Side-chain replacements in an antibody Fv modelled against an Actinoplanes FHA domain-containing protein

Target, FHA domain-containing protein from Actinoplanes: MNDQFRSPGGAPTTRPNPGATLRPIGTGESFELVVNEPLKLGRGSDNPKISRMLSPFTDVGREHALVILDNSGCVVVTDLDAANGTWVGGERMTSRSSRTVRLPAKLRLGKECFLTLVENPVGPVTDAS

Starting Fv, heavy (HC) and light (LC) variable domains, each numbered sequentially: VH: EVQLQESGPSLVKPSQTLSLTCSVTGDSIRYDAWSWIRKFPGNKLEYMGYIAYLGRAYYHPSLKSRISITRDTSKNQYYLQLNSVTTEDTATYYCARFGGAYWGQGTSVTVSS VL: DIVLTQSPATLSVTPGDSVSLSCRASQSIRERLHWYQQKSHESPRLLIKYTDSSESGIPSRFSGSGSGTDFTLSINSVETEDFGMYFCQQSRYLPRTFGGGTKLEIK

The two are predicted to dock like this:
């Protein structure tokens, strides 16, 4: 039985598993979020698709932000003290703070790296390179 | 540069609690996730669980009733507590950073009378 | 829980041989399959992440391939330091699970 991360908005159910996709604007790429699995956003991310996608954005930190999809289908966004800021819905996050957002949501890392977070539709998810 | 080191007893009696510490240097544990993994005799690995940002922990369902993973960011340490151990908990215990790039050296724990 | 079945359980080879190690998942884990090496008295060492991405510092003779349920770790021209255990691990579903391992040993 899986224990899931607790959402600040209430007591989520564990199933059926919510799904979400991170879509960098202007790249044609998408990246699937897995519930309760931390995804580090930054040029030094352990996820090679993320680090490759973000490498051209020199104002994005090596460890810029952290996103976690929770059981309620919300995403917890955490700023990792990024020098050029993490923006949620156009509003800059306080350094090292966390925000829970409902999907769809828009993020900006630094000056020009725009990302959207969207709920997965029912059906196949296609990975982009 | 990132280094992890397990510490704790090498021998624990059945029904007691196993308590292990992972000491981390070269990075802050605050902003990543940190795992406990064990290797049984016979080379079987089990991902026991992890603790992530804000101190939230996830556990393997078979261990849920008796496992606790906690952390102390001021000491840059995180901990495993496994209650009510049996001889089946005899294993080498590893701490590791969630992504799998950094592991401790492992600590051998025997559960025996 | 996702079961990862590794085959063969033991693979005996001469240095210089090229080998392939198999990992099969009980259901699709997409590309979220990772490979570890563990030598005697050492900790696991990450070799390949996300099916085919080499971890920094890993020799180019190691490569990964596959998708969905069937995955392969290839070692071109096995060297003496490569003998040991190899484990696959999936991260698509909780709990994360490991395969049973393949022992690579000298013939």
């Amino acid at each position: 039985m899986n224990d899931q991360f607790r959402s600040p908005g209430g007591a989520p159910t564990t199933r059926p598993n919510p799904g979400a996709t991170l879509r960098p604007i202007g790249t044609g790429e998408s990246f699937e979020l897995v519930v309760n699995e931390p995804l580090k956003l930054g040029r030094g991310s352990d996820n090679p698709k993320i680090s490759r996608m973000l490498s051209p954005f020199t104002d994005v930190g090596r460890e810029h932000a952290l996103v976690i999809l929770d059981n309620s289908g919300c995403v917890v966004v955490t700023d990792l003290d990024a020098a050029n800021g993490t923006w949620v819905g156009g509003e800059r996050m306080t350094s090292r703070s966390s925000r829970t957002v409902r999907l769809p949501a828009k993020l900006r890392l630094g000056k020009e790296c725009f990302l959207t977070l969207v709920e997965n539709p029912v059906g196949p998810v296609t990975d982009a390179s | 540069e990132v280094q992890l080191q397990e510490s704790g007893p090498s021998l624990v009696k059945p029904s007691q609690t196993l308590s292990l510490t992972c000491s981390v240097t070269g990075d802050s544990i605050r902003y990543d996730a940190w795992s406990w993994i064990r290797k049984f005799p016979g080379n079987k690995l089990e991902y026991m669980g992890y603790i992530a940002y804000l101190g939230r922990a996830y556990y393997h369902p078979s261990l849920k009733s008796r496992i606790s993973i906690t952390r102390d960011t001021s000491k840059n340490q995180y901990y495993l507590q496994l209650n009510s151990v049996t001889t089946e908990d005899t294993a080498t215990y590893y701490c590791a950073r969630f992504g799998g790039a950094y592991w401790g050296q492992g600590t051998s724990v025997t559960v025996s009378s | 829980d996702i079961v990862l079945t590794q085959s063969p359980a033991t693979l005996s080879v001469t240095p210089g041989d090229s080998v392939s190690l198999s990992c099969r998942a009980s259901q699709s884990i997409r590309e979220r399959l990772h490979w570890y090496q563990q030598k005697s008295h050492e900790s696991p060492r990450l070799l390949i992440k996300y099916t085919d991405s080499s971890e920094s510092g890993i020799p180019s003779r190691f490569s990964g391939s596959g998708s969905g349920t069937d995955f392969t770790l290839s070692i071109n021209s096995v060297e003496t330091e490569d003998f040991g255990m190899y484990f696959c691990q999936q991260s698509r579903y909780l709990p994360r699970t490991f395969g049973g391992g393949t022992k690579l040993e000298i013939k």

All structures and binding outcomes were computational predictions, untested by experiment.

Step 1. HC Y59N replaced a CDR-H2 tyrosine that only grazed target Asp3. Predicted binding after the replacement appeared about unchanged, and the starting Fv remained the working design. HC Asn59 made no steady contact, and the pose shifted, parting LC Arg30 from target Asp127. The tyrosine had probably contributed little.

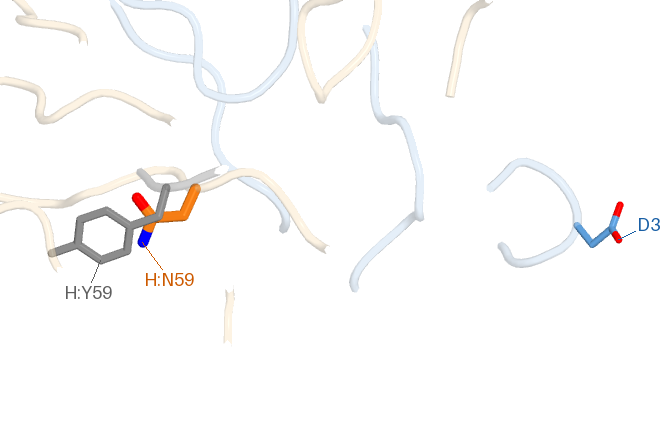
HC Y59N near target Asp3, with the old side chain in gray, the new one in orange and target residues in blue. The close-ups each come from a single predicted structure, whose polar contacts are dashed; the text goes by what most predictions agree on, which may be fewer bonds.

Step 2. HC Y53H changed a CDR-H2 tyrosine that lay against target Leu66 and Thr78 and hydrogen-bonded to the backbone of target Arg96. The replacement improved modelled binding greatly and was carried into the working design. HC His53 kept the packing but hydrogen-bonded to Thr78 instead. As the pose shifted, HC Tyr58 met target Ile68 and LC Ser28 bonded to target Asp127. The smaller ring probably fitted this largely nonpolar strand surface better while offering a polar partner to the threonine.

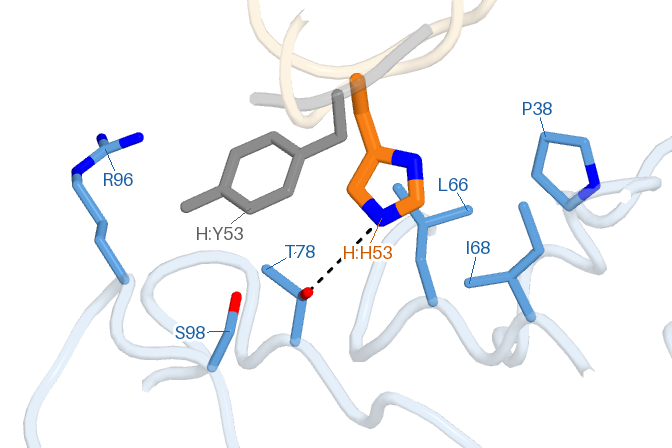
HC Y53H with target Leu66, Ile68, Thr78 and Arg96.

Step 3. HC G99T and LC R96M were introduced together. HC Gly99, in CDR-H3, had scarcely reached target Asp46, while LC Arg96, in CDR-L3, had formed a salt bridge with target Glu37. The predicted effect was inconsequential, and neither replacement was kept. HC Thr99 packed against and hydrogen-bonded to Asp46, which also gained a salt bridge from HC Arg97. LC Met96 had no steady partner, and light-chain contacts with target Asp127 were lost. Gains and losses may have cancelled, although the two replacements could not be separated.

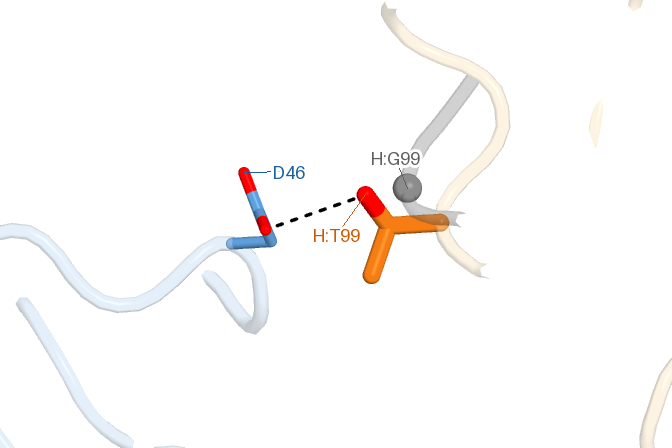
HC G99T beside target Asp46.

Step 4. HC G99S alone replaced the same glycine at the edge of target Asp46. The model indicated a gain in affinity, and this variant became the working design. HC Ser99 rested against Asp46 and LC Leu94 against target Glu37, although salt bridges from LC Arg32 to Glu37 and from LC Arg92 to target Asp127 disappeared. A small polar side chain plausibly filled space that glycine had left empty beside the aspartate.

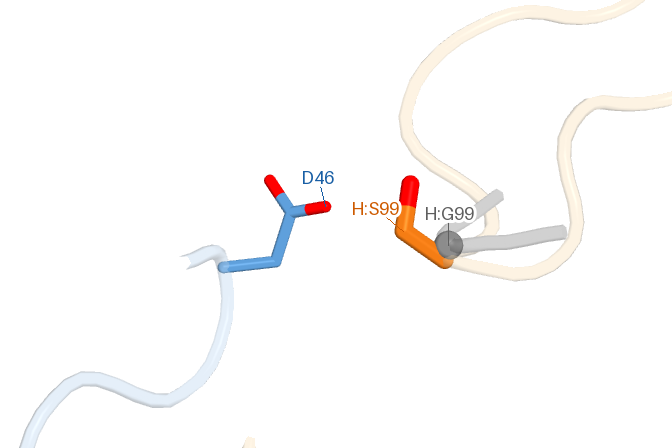
HC G99S beside target Asp46.

Step 5. HC A57V enlarged a CDR-H2 alanine that had no steady target contact. Predicted binding was reduced, and the alanine was retained. HC Val57 also found no partner, but the pose shifted. HC Leu54, HC Tyr58 and LC Leu94 lost their packing with target Val76, Asn36 and Glu37, respectively, while LC Arg32 regained its bridge to Glu37. The branched side chain may have acted indirectly, by disturbing its loop.

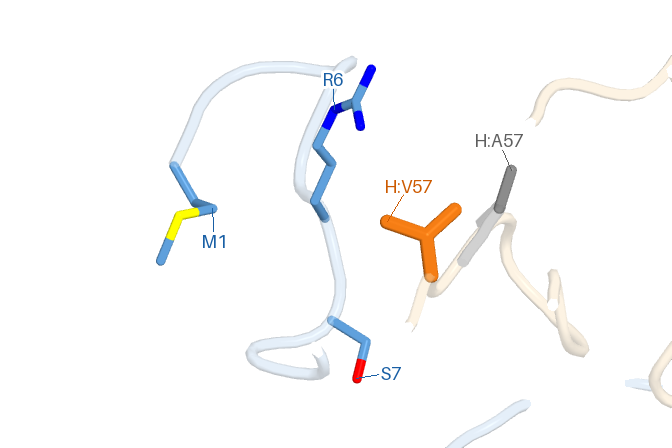
HC A57V with target Met1, Arg6 and Ser7.

Step 6. HC Y50G removed a CDR-H2 tyrosine that hydrogen-bonded to the backbone of target Asn36. This worsened modelled binding severely and was discarded. HC Gly50 made no steady contact, and the pose moved. Despite a few new contacts, HC Tyr31 lost its bond to target Arg96, HC Leu54 left target Val76, and LC Leu94 left target Glu37. The tyrosine probably helped to fix the position of the whole Fv.

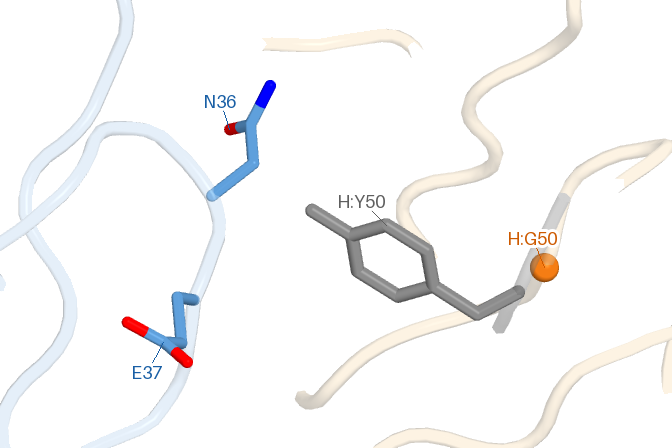
HC Y50G with target Asn36 and Glu37.

Step 7. HC Y50F was combined with LC R92H. The tyrosine had bonded to the target Asn36 backbone, and the CDR-L3 arginine had lain against target Glu32 in a salt bridge. The computed effect was strongly detrimental, so the working design stood. HC Phe50 only brushed target Asn36 and Pro38, and LC His92 only brushed Glu32 and target Val34. HC Leu54 again left target Val76. Removal of the hydroxyl, the charge or both could have been responsible.

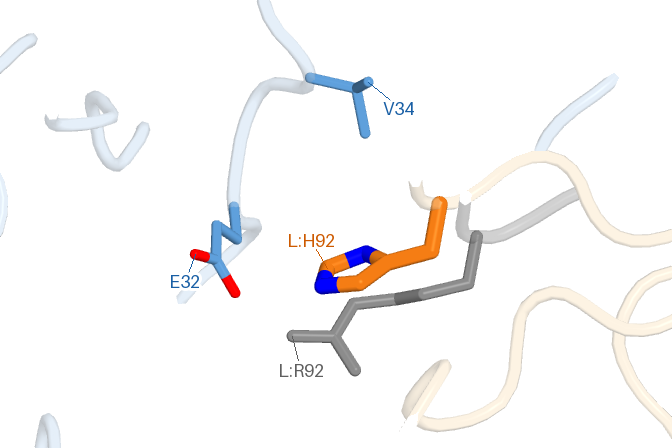
LC R92H with target Glu32 and Val34.

Step 8. HC H53L replaced the histidine, which in this working design lay against target Leu66, Ile68 and Thr78. A large loss of affinity was predicted, and the histidine stayed. HC Leu53 reached Leu66 and Thr78 but not Ile68, and neighbouring HC Leu54 lost target Val76. Hydrophobicity alone seemed insufficient here, perhaps because a flat, polar ring suited the surface better than a branched chain.

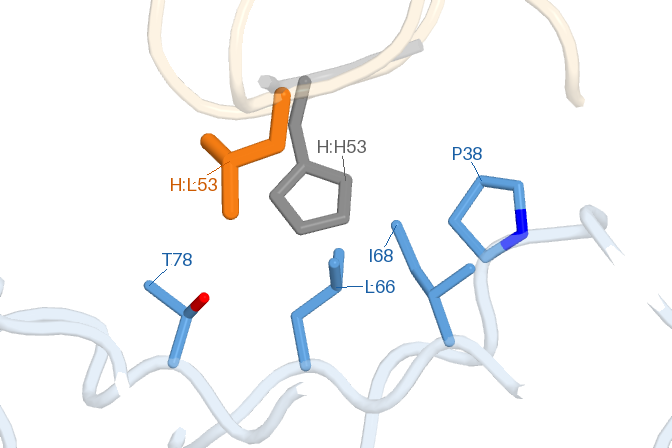
HC H53L with target Leu66, Ile68 and Thr78.

Step 9. HC L54A shortened the CDR-H2 leucine that contacted target Val76. Predicted binding fell sharply, and the replacement was dropped. HC Ala54 had no steady contact, and in the shifted pose LC Leu94 left target Glu37 while LC Arg32 bridged to it. The leucine probably supplied an important hydrophobic contact that a methyl group was too short to make.

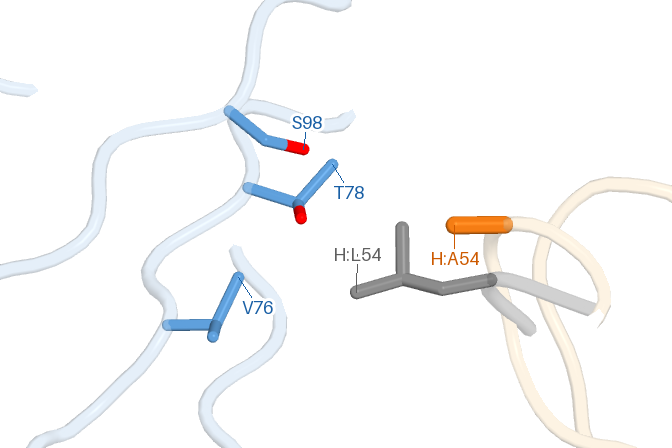
HC L54A with target Val76, Thr78 and Ser98.

Step 10. HC A52T and LC L94K were made together. The CDR-H2 alanine had only skimmed target Ile68, and the CDR-L3 leucine had rested against target Glu37. The pair improved modelled binding, and both entered the working design. HC Thr52 packed against Ile68, while LC Lys94 lay along target Val35 and Glu37 and hydrogen-bonded to the Val35 backbone. At target Asn36, HC Tyr50 gained packing and HC Tyr58 a hydrogen bond, although HC Tyr31 lost its bond to target Arg96. Fuller coverage of Ile68 and the Val35–Glu37 loop probably helped, but neither replacement could be credited alone.

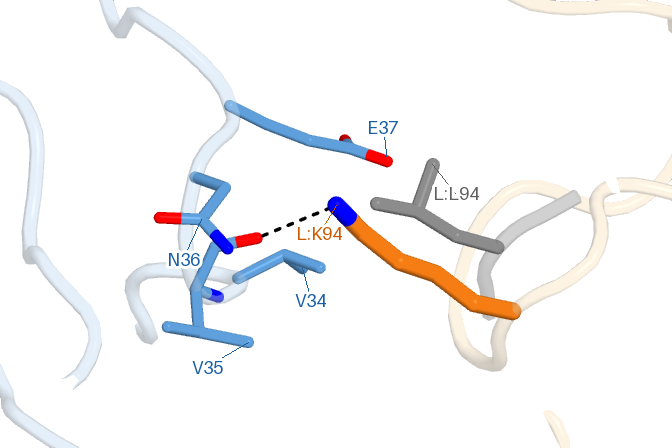
LC L94K with target Val34, Val35, Asn36 and Glu37.

Step 11. HC Y59L replaced a tyrosine that now had no steady target contact. The predicted effect was negligible, and the working design was unchanged. HC Leu59 made no steady contact either, and HC Tyr50 lost its packing with target Asn36. As in step 1, position 59 appeared peripheral.

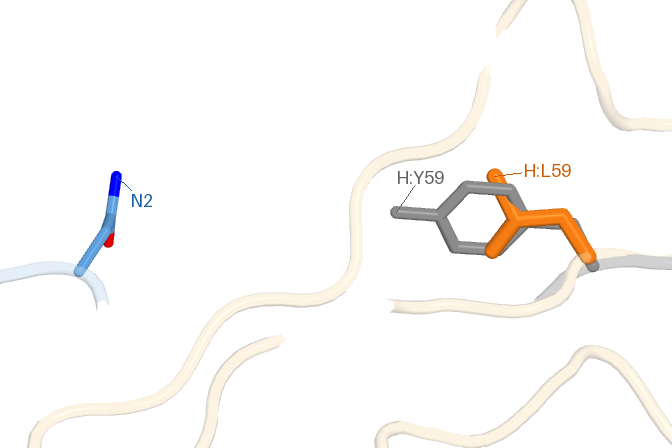
HC Y59L near target Asn2.

Step 12. HC H53F replaced the histidine, which here contacted target Leu66 and Thr78 and hydrogen-bonded to the latter. The model indicated a loss of affinity, and the variant was set aside. HC Phe53 spread across target Pro38, Leu66, Ile68 and Thr78 but could not form that bond. HC Tyr31 regained its bond to target Arg96, while like charges came together: HC Asp32 near target Asp46, and HC Arg97 near target Lys40. Together with the tyrosine and leucine results, this suggested that a compact polar ring mattered more than broad packing.

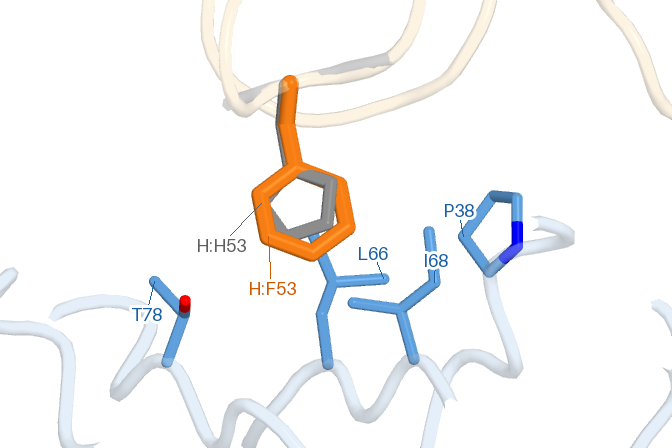
HC H53F with target Pro38, Leu66, Ile68 and Thr78.

Step 13. HC Y50H was paired with LC R92T. The tyrosine had packed against target Asn36 and bonded to its backbone, and the arginine had bridged to target Glu32. Predicted binding declined, and neither replacement was adopted. HC His50 preserved the hydrogen bond without the packing, while LC Thr92 lost the salt bridge and merely grazed target Val34. As in step 7, either change could have contributed.

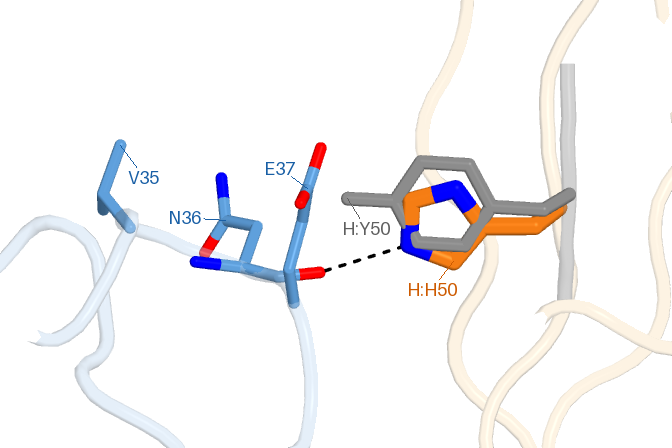
HC Y50H with target Val35, Asn36 and Glu37.

Step 14. LC Y93V changed a CDR-L3 tyrosine with no steady target contact. This left modelled binding essentially alone and was not carried forward. LC Val93 likewise had no partner. LC Arg92 gained packing against target Glu32, and HC Tyr58 lost its bond to target Asn36. Position 93 seemed to contribute little directly.

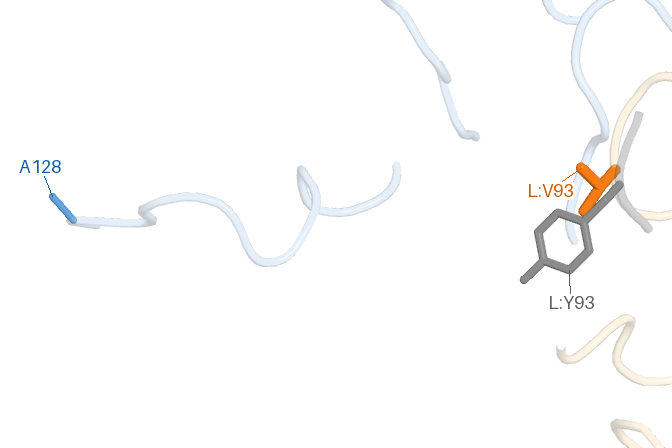
LC Y93V near target Ala128.

Step 15. HC Y58Q replaced the CDR-H2 tyrosine that lay against target Asn36 and hydrogen-bonded to it. The computed effect was about neutral, and the tyrosine was kept. HC Gln58 reproduced both interactions, and HC His53 gained contact with target Pro38. An amide could apparently stand in for the phenol here, since both could bond to asparagine.

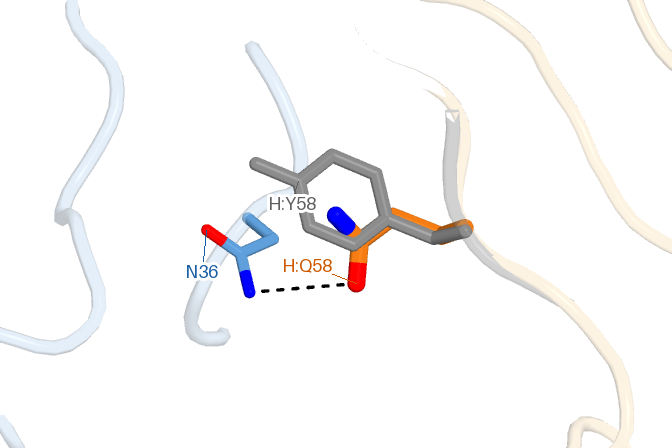
HC Y58Q beside target Asn36.

Step 16. HC Y50S, made alone, replaced the tyrosine that packed against target Asn36 and bonded to its backbone. Lower affinity was predicted, and the working design was retained. HC Ser50 made no steady contact, and new contacts from HC His53 to target Pro38 and from LC Arg32 to target Glu32 did not compensate. Serine probably held its hydroxyl too far from the target. Across the position 50 variants, only tyrosine offered both the hydrogen bond and packing.

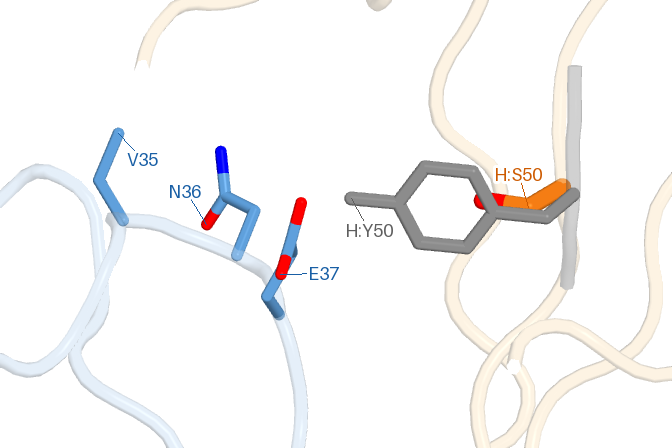
HC Y50S with target Val35, Asn36 and Glu37.

Step 17. LC K94N replaced the lysine that lay along target Val35 and Glu37 and bonded to the Val35 backbone. Predicted binding remained much the same, and the lysine stayed. LC Asn94 kept the backbone bond but not the packing. HC Thr52 moved from target Ile68 to Pro38, and HC Tyr58 lost its bond to target Asn36. The positive charge at position 94 thus appeared dispensable.

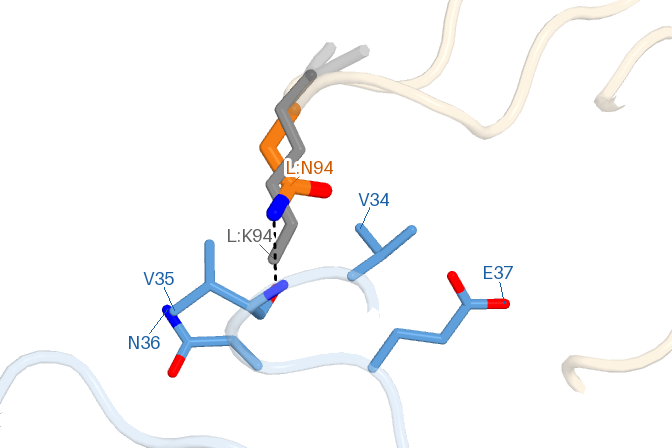
LC K94N with target Val34, Val35, Asn36 and Glu37.

The best design was that of step 10, carrying HC A52T, Y53H and G99S and LC L94K. Its interface was confidently modelled, and its predicted binding was far better than that of the starting Fv.

Final Fv: VH: EVQLQESGPSLVKPSQTLSLTCSVTGDSIRYDAWSWIRKFPGNKLEYMGYITHLGRAYYHPSLKSRISITRDTSKNQYYLQLNSVTTEDTATYYCARFSGAYWGQGTSVTVSS VL: DIVLTQSPATLSVTPGDSVSLSCRASQSIRERLHWYQQKSHESPRLLIKYTDSSESGIPSRFSGSGSGTDFTLSINSVETEDFGMYFCQQSRYKPRTFGGGTKLEIK

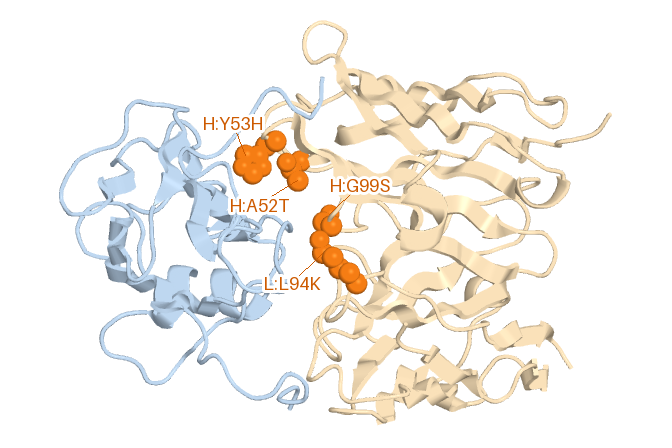
The final complex, with the target in pale blue, the Fv in pale orange and side chains differing from the start as orange spheres.

The predictions favored an interface built around CDR-H2. On the target's strands, they preferred histidine at HC 53, against Leu66 and Thr78, to tyrosine, phenylalanine or leucine, and a hydrophobic side chain at HC 54 long enough to reach Val76. At target Asn36, they favored tyrosine at HC 50 and accepted tyrosine or glutamine at HC 58. Serine at HC 99 was preferred to glycine beside target Asp46. Threonine at HC 52, against target Ile68, was favored jointly with lysine at LC 94, where asparagine also served to bond to the target Val35 backbone.

The final model also held salt bridges from LC Arg30 and Arg92 to target Glu32, LC Arg96 to target Glu37, HC Arg97 to target Asp46 and HC Asp32 to target Lys40, although none was tested alone. HC 59 and LC 93 tolerated the replacements tried. The predictions argued against shortening HC Tyr50 or Leu54, giving HC 53 a purely nonpolar side chain, or enlarging HC Ala57 to valine.